# Changes to an antibody Fv against a Pseudomonas DUF2190 protein

The target is a DUF2190 domain-containing protein from Pseudomonas, possibly just one domain of it. Its site combines short strand segments with loops rich in glycine and alanine, which leave backbone within reach. Every structure and binding outcome here is predicted by computation, not measured.

Target sequence: MATNYVSTGETTTLPAPTGGSVAGSPQVINDLAVMPLQSGSKGTLIVYRTGGNWSVPADAALKAGMKASVKAGALVLAGTADSAPYGKLLTDSVGGYAEVLIVQ

Starting Fv: VH: EVQLVESGGGLVQPGGSLRLSCAASGFTLSFYAIHWVRQAPGKGLEWVASIWQGVDFTYYADSVKGRFTISADTSKNTAYLQMNSLRAEDTAVYYCARDRSRPRFEYWGQGTLVTVSS VL: DIQMTQSPSSLSASVGDRVTITCRASQSIGNYLAWYQQKPGKAPKLLIYSASSLQSGVPSRFSGSRSGTDFTLTISSLQPEDFATYYCQQVYGNPLTFGQGTKVEIK

Here is the predicted structure of the unmutated complex.
């Protein structure tokens, strides 16, 4: 019998990284794609979502089903310099915004 | 405390230029968008331009494309609206506003008046 | 561009009245709509985001709802501080267009 269950892992509490976190702004901490639920400066304990569908700014070229990276709080094309893998789009980018599913 | 302070408004003749500033304090421009919204005297709100700093996403209303340029300087924590070829219909109070993620303008400056008149 | 048709353009009401303001979008925008209050000489203030979510610090007498492309702002019991102009804004995508505004005046 497995006795090492802790939680679903749908949320986690971590100290905000260098540069802080902004509530609602997509972010990657090391390799973990997250959505901060609060804002805070470096070291502040923040609750993050590790999944879900989120409305965020997105490069106009992104289409539903494409993988996307995050840079400076916005979705960018995978492989963009200074970006990190984040998830996959659930909508096309329309007027500079899209819905993204966090995919680890 | 989050604050936005607009400056640079004034009286200018048609065809002239002005540069508006939006000085931010209480937050850094990273991960936020800055928007310019204007309101002609006695009229409603009109969105003008937006910038997502750090990814170079900029957007303009059709009424100002080619004449206005939005920009930001992170070292000064300030966004700018360069307004060229000004027309009488550009007369308005210009507000800057901040959002995150999907737009919802929860923080606004107090506005700066631009008057374009002969 | 997505057009936002707001009605009425003005109304007169008494303290305690229920006030209803509507906006219609020219196309589907989901719940990507915000409502603002503006008093003379002041910047707008966010009231409602995502069509029905109350902004922090806004009194619970304010509410928003959606039916298709029709959006409604309701003030359940008008207070003296609620006499102002109200705007809707679509935030589905750029250009981020506003409704024409509704001025709520004291009767």
């Amino acid at each position: 019998m497995a006795t090492n269950y802790v939680s679903t892992g749908e949320t986690t509490t971590l100290p905000a990284p260098t540069g802080g976190s902004v509530a609602g702004s997509p972010q990657v901490i090391n390799d973990l794609a997250v959505m901060p639920l609060q804002s805070g400066s470096k070291g502040t304990l923040i609750v993050y979502r590790t999944g879900g569908n989120w409305s965020v700014p997105a490069d106009a070229a992104l289409k539903a089903g494409m993988k996307a990276s995050v840079k400076a709080g916005a979705l960018v094309l995978a492989g963009t310099a200074d970006s990190a893998p984040y998830g996959k789009l659930l909508t096309d980018s329309v007027g500079g915004y899209a819905e993204v599913l966090i995919v680890q | 405390e989050v604050q936005l302070v607009e400056s640079g408004g004034g009286l200018v003749q048609p065809g002239g230029s002005l540069r508006l500033s939006c000085a931010a304090s209480g937050f850094t421009l990273s991960f936020y968008a800055i928007h310019w919204v204007r309101q002609a005297p006695g009229k409603g709100l009109e969105w003008v331009a937006s910038i997502w700093q750090g990814v170079d996403f900029t957007y303009y209303a059709d009424s100002v494309k080619g004449r206005f340029t939005i920009s930001a300087d992170t070292s000064k924590n300030t966004a700018y609206l360069q307004m060229n070829s000004l027309r009488a219909e550009d007369t308005a109070v210009y507000y800057c506003a901040r959002d995150r993620s999907r737009p919802r303008f929860e923080y606004w400056g107090q506005g700066t008046l631009v008057t374009v008149s002969s | 561009d997505i057009q936002m048709t707001q009605s009425p353009s003005s109304l007169s009401a008494s303290v305690g009245d229920r006030v209803t303001i509507t906006c219609r979008a020219s196309q589907s925008i989901g719940n990507y709509l915000a409502w603002y209050q503006q008093k003379p000489g002041k910047a707008p203030k966010l009231l409602i985001y995502s069509a029905s979510s109350l902004q922090s610090g806004v009194p619970s007498r304010f509410s928003g709802s959606r039916s298709g492309t029709d959006f409604t702002l309701t003030i359940s019991s008008l207070q003296p501080e609620d006499f102002a102009t109200y705007y809707c804004q679509q935030v589905y995508g750029n250009p981020l267009t506003f409704g024409q505004g509704t001025k709520v005046e004291i009767k």

Binder residues are marked HC (heavy chain) or LC (light chain), and unmarked residues belong to the target. Numbering is sequential along each chain. Each mutant is compared with the parent, the best design so far.

## HC Phe31 to Leu, Gly54 to Arg, Ser101 to Met and Arg102 to Ile

HC Phe31 rests on target Val22 and Ala72, and HC Gly54 grazes Lys71 and Ala72. In CDR-H3, HC Ser101 hydrogen-bonds to the Gly24 backbone, while HC Arg102 bonds to Ser55 and lies against Tyr97.

The mutant ranks far worse and has no reliable pose. Replacing two hydrogen-bonding side chains with nonpolar ones may contribute.

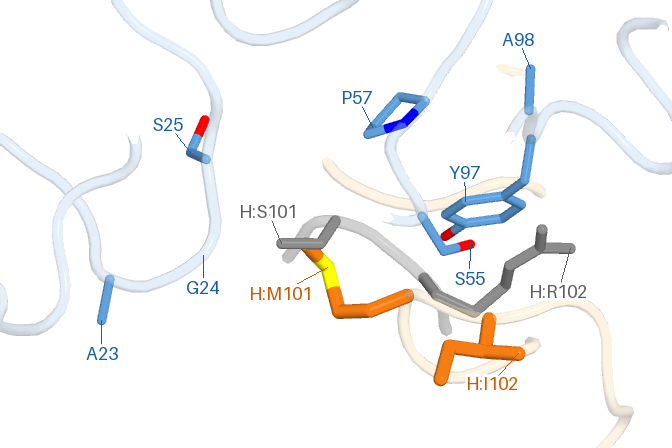
HC Ser101 to Met and Arg102 to Ile near target Gly24, Ser55 and Tyr97, with old side chains gray, new ones orange and target residues blue. Only one of the repeated predictions is pictured each time, with dashes for its possible hydrogen bonds; a bond that most other predictions lack is treated as absent in the text.

## HC Gln53 to Phe, Val55 to Tyr and Pro103 to Met; LC Tyr92 to Ile

HC Gln53 brushes Ala72, HC Val55 meets Lys71 and Ala74, HC Pro103 sits on Tyr97, and LC Tyr92 covers Val94.

This combination scores far below the parent, with its placement uncertain. Two new rings may crowd CDR-H2, and losing proline may loosen CDR-H3.

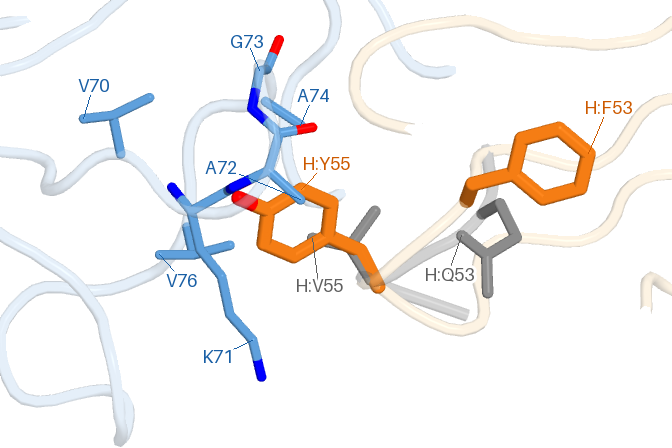
HC Val55 to Tyr and Gln53 to Phe near target Lys71, Ala72 and Ala74, overlaid on the parent's pose.

## HC Phe57 to Tyr and Tyr59 to Trp

In CDR-H2, HC Phe57 lies against Ala58 and Asp59, and HC Tyr59 against Gly96.

The pair ranks far worse, and no dependable complex emerges. Both changes enlarge an aromatic side chain, perhaps where there is little room.

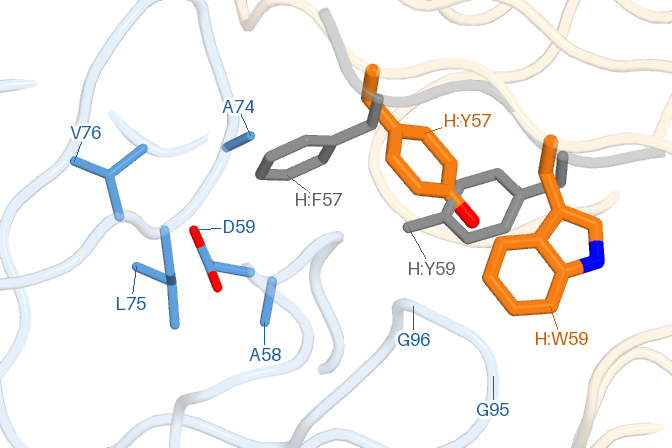
HC Phe57 to Tyr and Tyr59 to Trp near target Ala58, Asp59 and Gly96, overlaid on the parent's pose.

## HC Ala33 to Tyr and Trp52 to Tyr

HC Ala33, in CDR-H1, makes no consistent contact. HC Trp52, in CDR-H2, rests on Pro57 and Tyr97.

The mutant ranks better and becomes the parent. HC Tyr33 covers Pro57, Gly96 and Tyr97 and hydrogen-bonds to the Gly96 backbone. HC Tyr52 meets Pro57 and Ala74 and bonds to the backbone of Ala72 and Gly73. HC Asp99 gains a bond to Tyr97, while HC Ser101 loses its Gly24 bond, and HC Arg102 and LC Tyr32 stop packing against Ser55. Tyrosine probably suits this surface because its ring covers small residues while its hydroxyl reaches backbone, though neither change is tested alone.

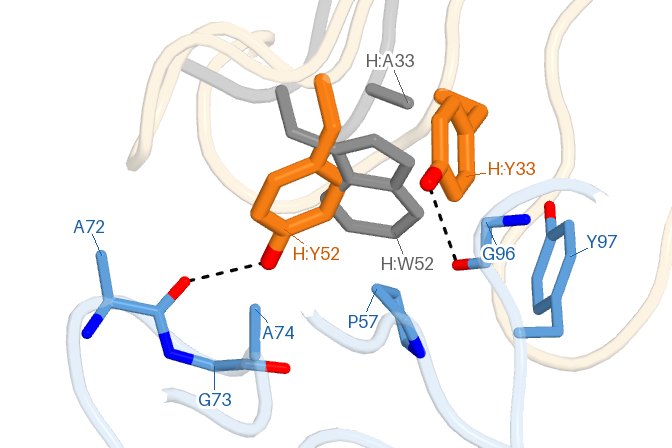
HC Trp52 to Tyr and Ala33 to Tyr beside target Pro57, Gly73, Gly96 and Tyr97.

## HC Ser30 to Ile, Tyr32 to Val, Tyr33 to Phe and Arg100 to Ala

HC Ser30 grazes Ala72, HC Tyr32 grazes Val22, and HC Tyr33 bonds to Gly96. HC Arg100 now bonds to the backbone of Gly24 and Gly73 and lies along Ser25 and Pro57.

The result scores below the parent. HC Phe33 keeps the ring contacts but cannot make the bond, and HC Ala100 only brushes Tyr97. HC Ile30 and Val32 make no lasting contact, and HC Arg102 leaves Tyr97. The missing backbone bonds are a likely cost.

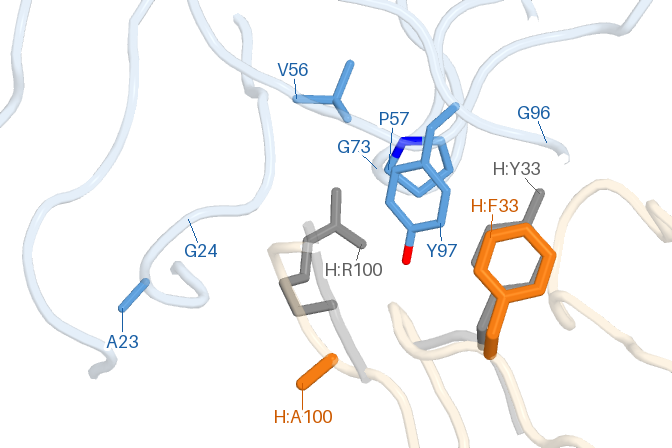
HC Tyr33 to Phe and Arg100 to Ala near target Gly24, Pro57, Gly73 and Gly96.

## HC Ser30 to Ala and Arg102 to Tyr

HC Ser30 lightly touches Ala72, and HC Arg102 lies against Tyr97.

This mutant ranks worse. HC Tyr102 settles on Ser55 instead, HC Ala30 has no regular partner, and HC Phe57 loses contact with Ala74. The small, polar Ser55 may be a poor substitute for packing against an aromatic ring.

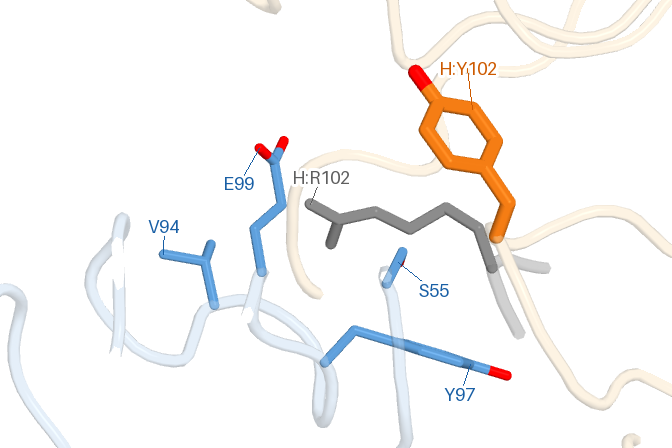
HC Arg102 to Tyr near target Ser55 and Tyr97.

## HC Phe31 to Arg, Val55 to Asp, Phe57 to Leu and Ser101 to Thr

HC Phe31 covers Val22, Ala72 and Gly73, and HC Val55 meets Lys71 and Ala74. HC Phe57 spans Ala58, Asp59 and Ala74, while HC Ser101 skims Ser55 and Tyr97.

The design falls far below the parent and finds no trustworthy pose. Removing two rings and placing charges against largely nonpolar patches could both matter.

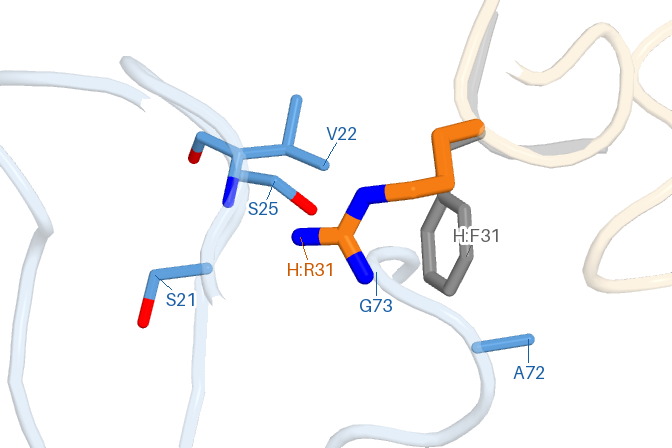
HC Phe31 to Arg near target Val22, Ala72 and Gly73, overlaid on the parent's pose.

## HC Phe31 to Glu and Phe57 to Pro

HC Phe31 rests on Val22, Ala72 and Gly73, and HC Phe57 on Ala58, Asp59 and Ala74.

The mutant ranks far worse, with its position unresolved. The same two rings are gone, and proline may also distort CDR-H2.

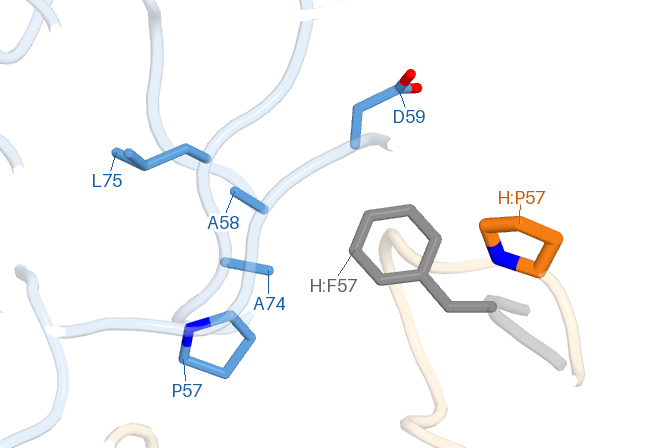
HC Phe57 to Pro near target Ala58, Asp59 and Ala74, overlaid on the parent's pose.

## HC Tyr33 to Arg, Tyr59 to Ala and Asp99 to Ala; LC Tyr32 to Ile

HC Tyr33 and Tyr59 both contact Gly96. HC Asp99 hydrogen-bonds to Tyr97, and LC Tyr32 to Glu99.

Together the changes score far below the parent and yield no credible pose. They plausibly strip too much support from around Gly96 and Tyr97.

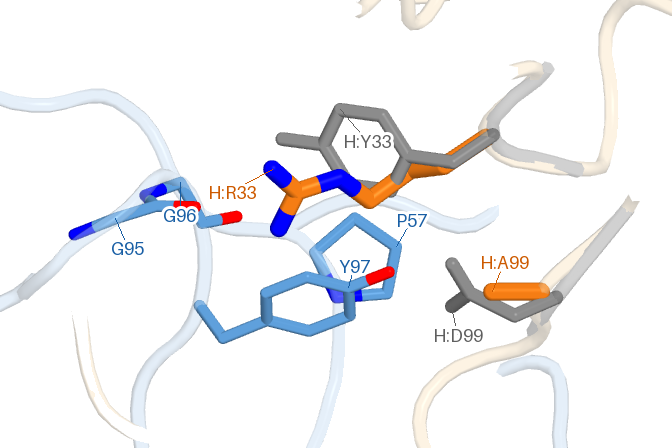
HC Tyr33 to Arg and Asp99 to Ala near target Gly96 and Tyr97, overlaid on the parent's pose.

## HC Phe31 to Ile and Gly54 to Asp

HC Phe31 spans Val22, Ala72 and Gly73, while HC Gly54 just reaches Ala72.

This pair ranks worse. HC Ile31 keeps only Val22, although HC Asp54 now presses on Ala72 and HC Asp99 on Tyr97. A branched side chain may cover the Ala72–Gly73 loop less well than a flat ring.

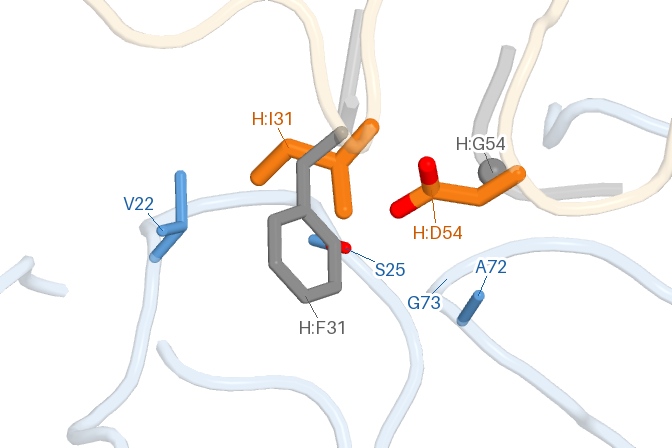
HC Phe31 to Ile and Gly54 to Asp near target Val22, Ala72 and Gly73.

## HC Tyr33 to Asn and Arg100 to Leu

Both old residues touch Pro57 and bond to target backbone, HC Tyr33 at Gly96 and HC Arg100 at Gly24 and Gly73.

The mutant scores far below the parent and cannot be placed with confidence. Asparagine is probably too short to replace tyrosine, and leucine's side chain cannot hydrogen-bond.

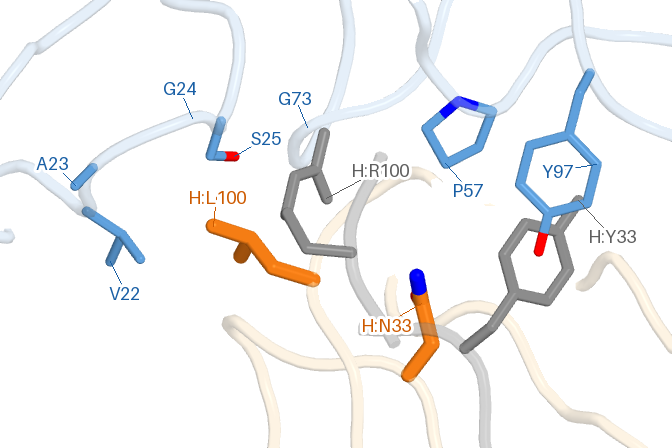
HC Arg100 to Leu and Tyr33 to Asn near target Gly24, Pro57, Gly73 and Tyr97.

## HC Phe31 to Leu, Tyr32 to Glu, Tyr33 to Phe and Arg100 to Gln

HC Phe31 covers Val22, Ala72 and Gly73, and HC Tyr32 skims Val22. HC Tyr33 and Arg100 supply their backbone bonds.

The set ranks far worse. HC Leu31 loses Gly73, HC Glu32 has no stable contact, and HC Phe33 again packs without bonding. HC Gln100 merely brushes Tyr97, suggesting that polarity alone does not replace arginine's reach.

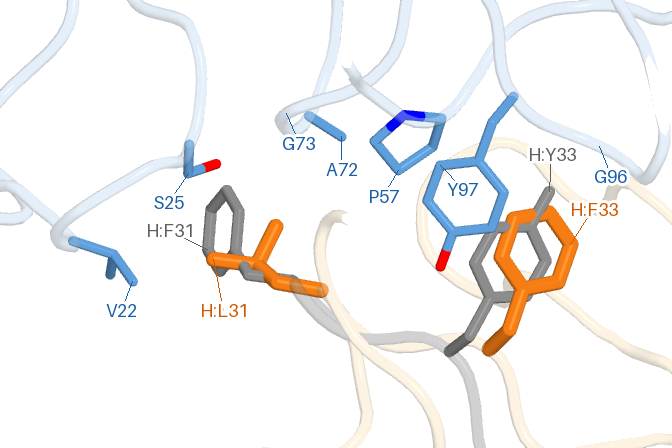
HC Tyr33 to Phe and Phe31 to Leu near target Val22, Ala72, Pro57 and Gly96.

## HC Asp99 to Tyr and Ser101 to Tyr

HC Asp99 bonds to Tyr97, and HC Ser101 grazes Ser55 and Tyr97.

The mutant lands far below the parent despite new contacts. HC Tyr99 meets Gly95 and Tyr97 and bonds to the Gly95 backbone. HC Tyr101 meets Ser55 and bonds to Tyr97 through its own backbone, and the light chain gains contacts at Val94 and Gly95. However, HC Phe31 leaves Ala72 and Gly73, and HC Tyr59 leaves Gly96. The added bulk may tilt the Fv away from those loops.

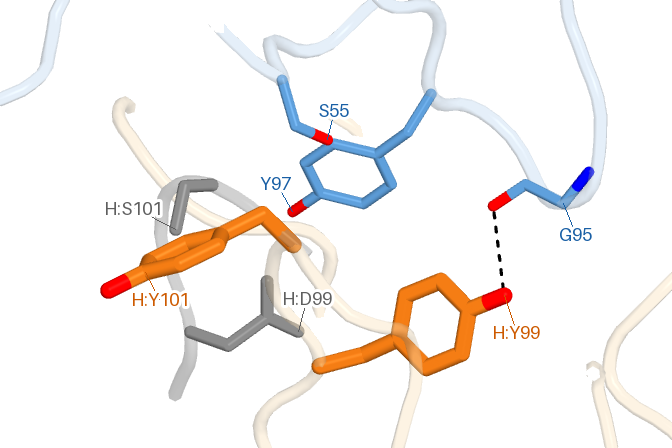
HC Ser101 to Tyr and Asp99 to Tyr beside target Ser55, Gly95 and Tyr97.

## HC Phe31 to Tyr and Arg102 to Glu; LC Tyr32 to Asp and Gly93 to Glu

HC Phe31 covers Val22, Ala72 and Gly73, and HC Arg102 rests on Tyr97. LC Tyr32 bonds to Glu99, and LC Gly93 skims Val94 and Gly95.

This design ranks far worse. HC Tyr31 keeps Ala72 and Gly73 but not Val22. HC Glu102 hardly reaches Tyr97, LC Asp32 loses contact, and LC Glu93 stays marginal. Three new acids on the side facing target Glu99 may cause repulsion.

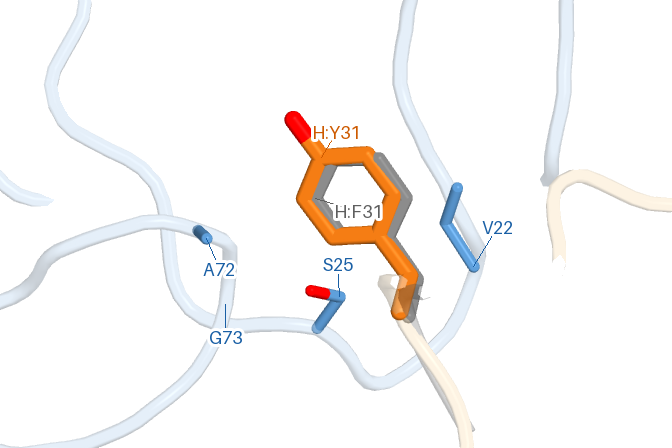
HC Phe31 to Tyr near target Val22, Ala72 and Gly73.

## HC Phe31 to Ser, Tyr59 to Leu and Arg100 to Lys; LC Tyr92 to Phe

HC Phe31 covers Val22, Ala72 and Gly73, HC Tyr59 covers Gly96, and LC Tyr92 covers Val94. HC Arg100 bonds to Gly24 and Gly73.

The mutant scores far below the parent. HC Ser31 disengages, and the other new residues make only glancing contacts. HC Phe57 also loses Ala74, and LC Asn94 stops packing against Gly95. HC Lys100 keeps the charge but not the bonds, hinting that arginine's forked tip matters.

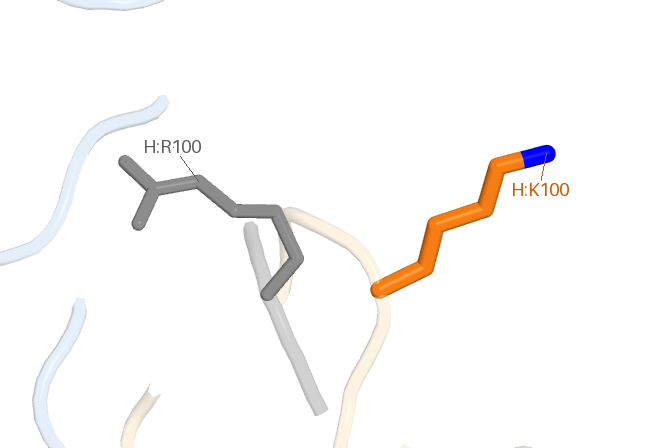
HC Arg100 to Lys, with the parent laid onto the mutant's pose and no target residue near enough to draw.

## HC Ser30 to Gly, Phe31 to Tyr, Gln53 to Ala and Val55 to Ala

HC Ser30 grazes Ala72, and HC Phe31 covers Val22, Ala72 and Gly73. HC Gln53 has no consistent contact, and HC Val55 meets Lys71 and Ala74.

The mutant ranks better and becomes the parent. HC Tyr31 holds Ala72 and Gly73, HC Gly30 still grazes Ala72, and HC Ala53 stays clear. HC Ala55 lightly touches Lys71, Ala74 and Val76. LC Tyr32 loses its Glu99 bond, and LC Asn94 its packing against Gly95. These contacts do not explain the gain, though smaller side chains may ease the fit. HC Tyr31 also appears in a far worse mutant, so it cannot be credited alone.

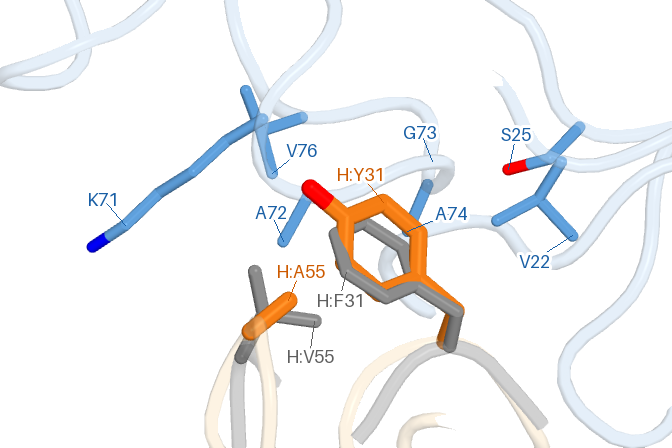
HC Phe31 to Tyr and Val55 to Ala near target Lys71, Ala72, Gly73 and Ala74.

## The resulting design

This last mutant is the best overall, ranking far above the start with a confidently predicted interface. It carries HC Gly30, Tyr31, Tyr33, Tyr52, Ala53 and Ala55.

Final Fv: VH: EVQLVESGGGLVQPGGSLRLSCAASGFTLGYYYIHWVRQAPGKGLEWVASIYAGADFTYYADSVKGRFTISADTSKNTAYLQMNSLRAEDTAVYYCARDRSRPRFEYWGQGTLVTVSS VL: DIQMTQSPSSLSASVGDRVTITCRASQSIGNYLAWYQQKPGKAPKLLIYSASSLQSGVPSRFSGSRSGTDFTLTISSLQPEDFATYYCQQVYGNPLTFGQGTKVEIK

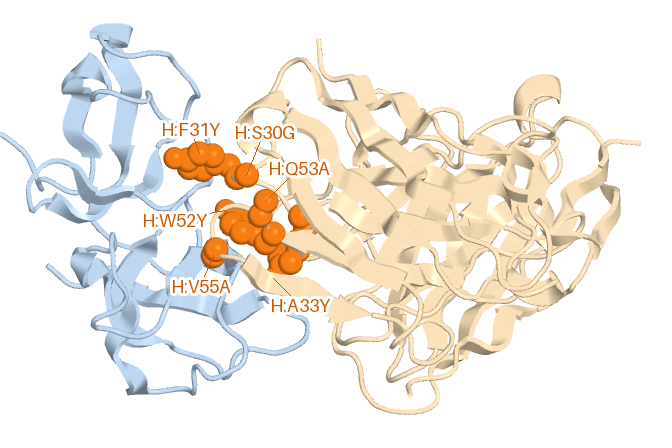
The final complex, with the target pale blue, the binder pale orange and side chains that differ from the start as orange spheres.

## What the predictions favor

The predictions favor aromatic rings laid over the target's small residues, combined with hydrogen bonds to its backbone. HC Tyr33 and Tyr52 share Pro57 and bond to Gly96 and the Ala72–Gly73 loop, respectively. HC Tyr31 also covers that loop, HC Phe57 spans Ala58, Asp59, Ala74 and Val76, HC Tyr59 covers Gly96, and LC Tyr92 covers Val94.

In CDR-H3, HC Asp99 bonds to Tyr97, while HC Arg102 and Pro103 lie against it. Both arginines reach backbone in the final model, HC Arg100 at Ala23 and HC Arg102 at Val94. Small side chains appear to suit HC positions 30, 53 and 55.

The predictions disfavor replacing HC Tyr33, Phe57, Tyr59 or either arginine, and losing the ring at HC position 31. They also weigh against bulk at HC positions 99 and 101 and acids near target Glu99. Every mutant combines several changes, so these position-by-position preferences remain inferences.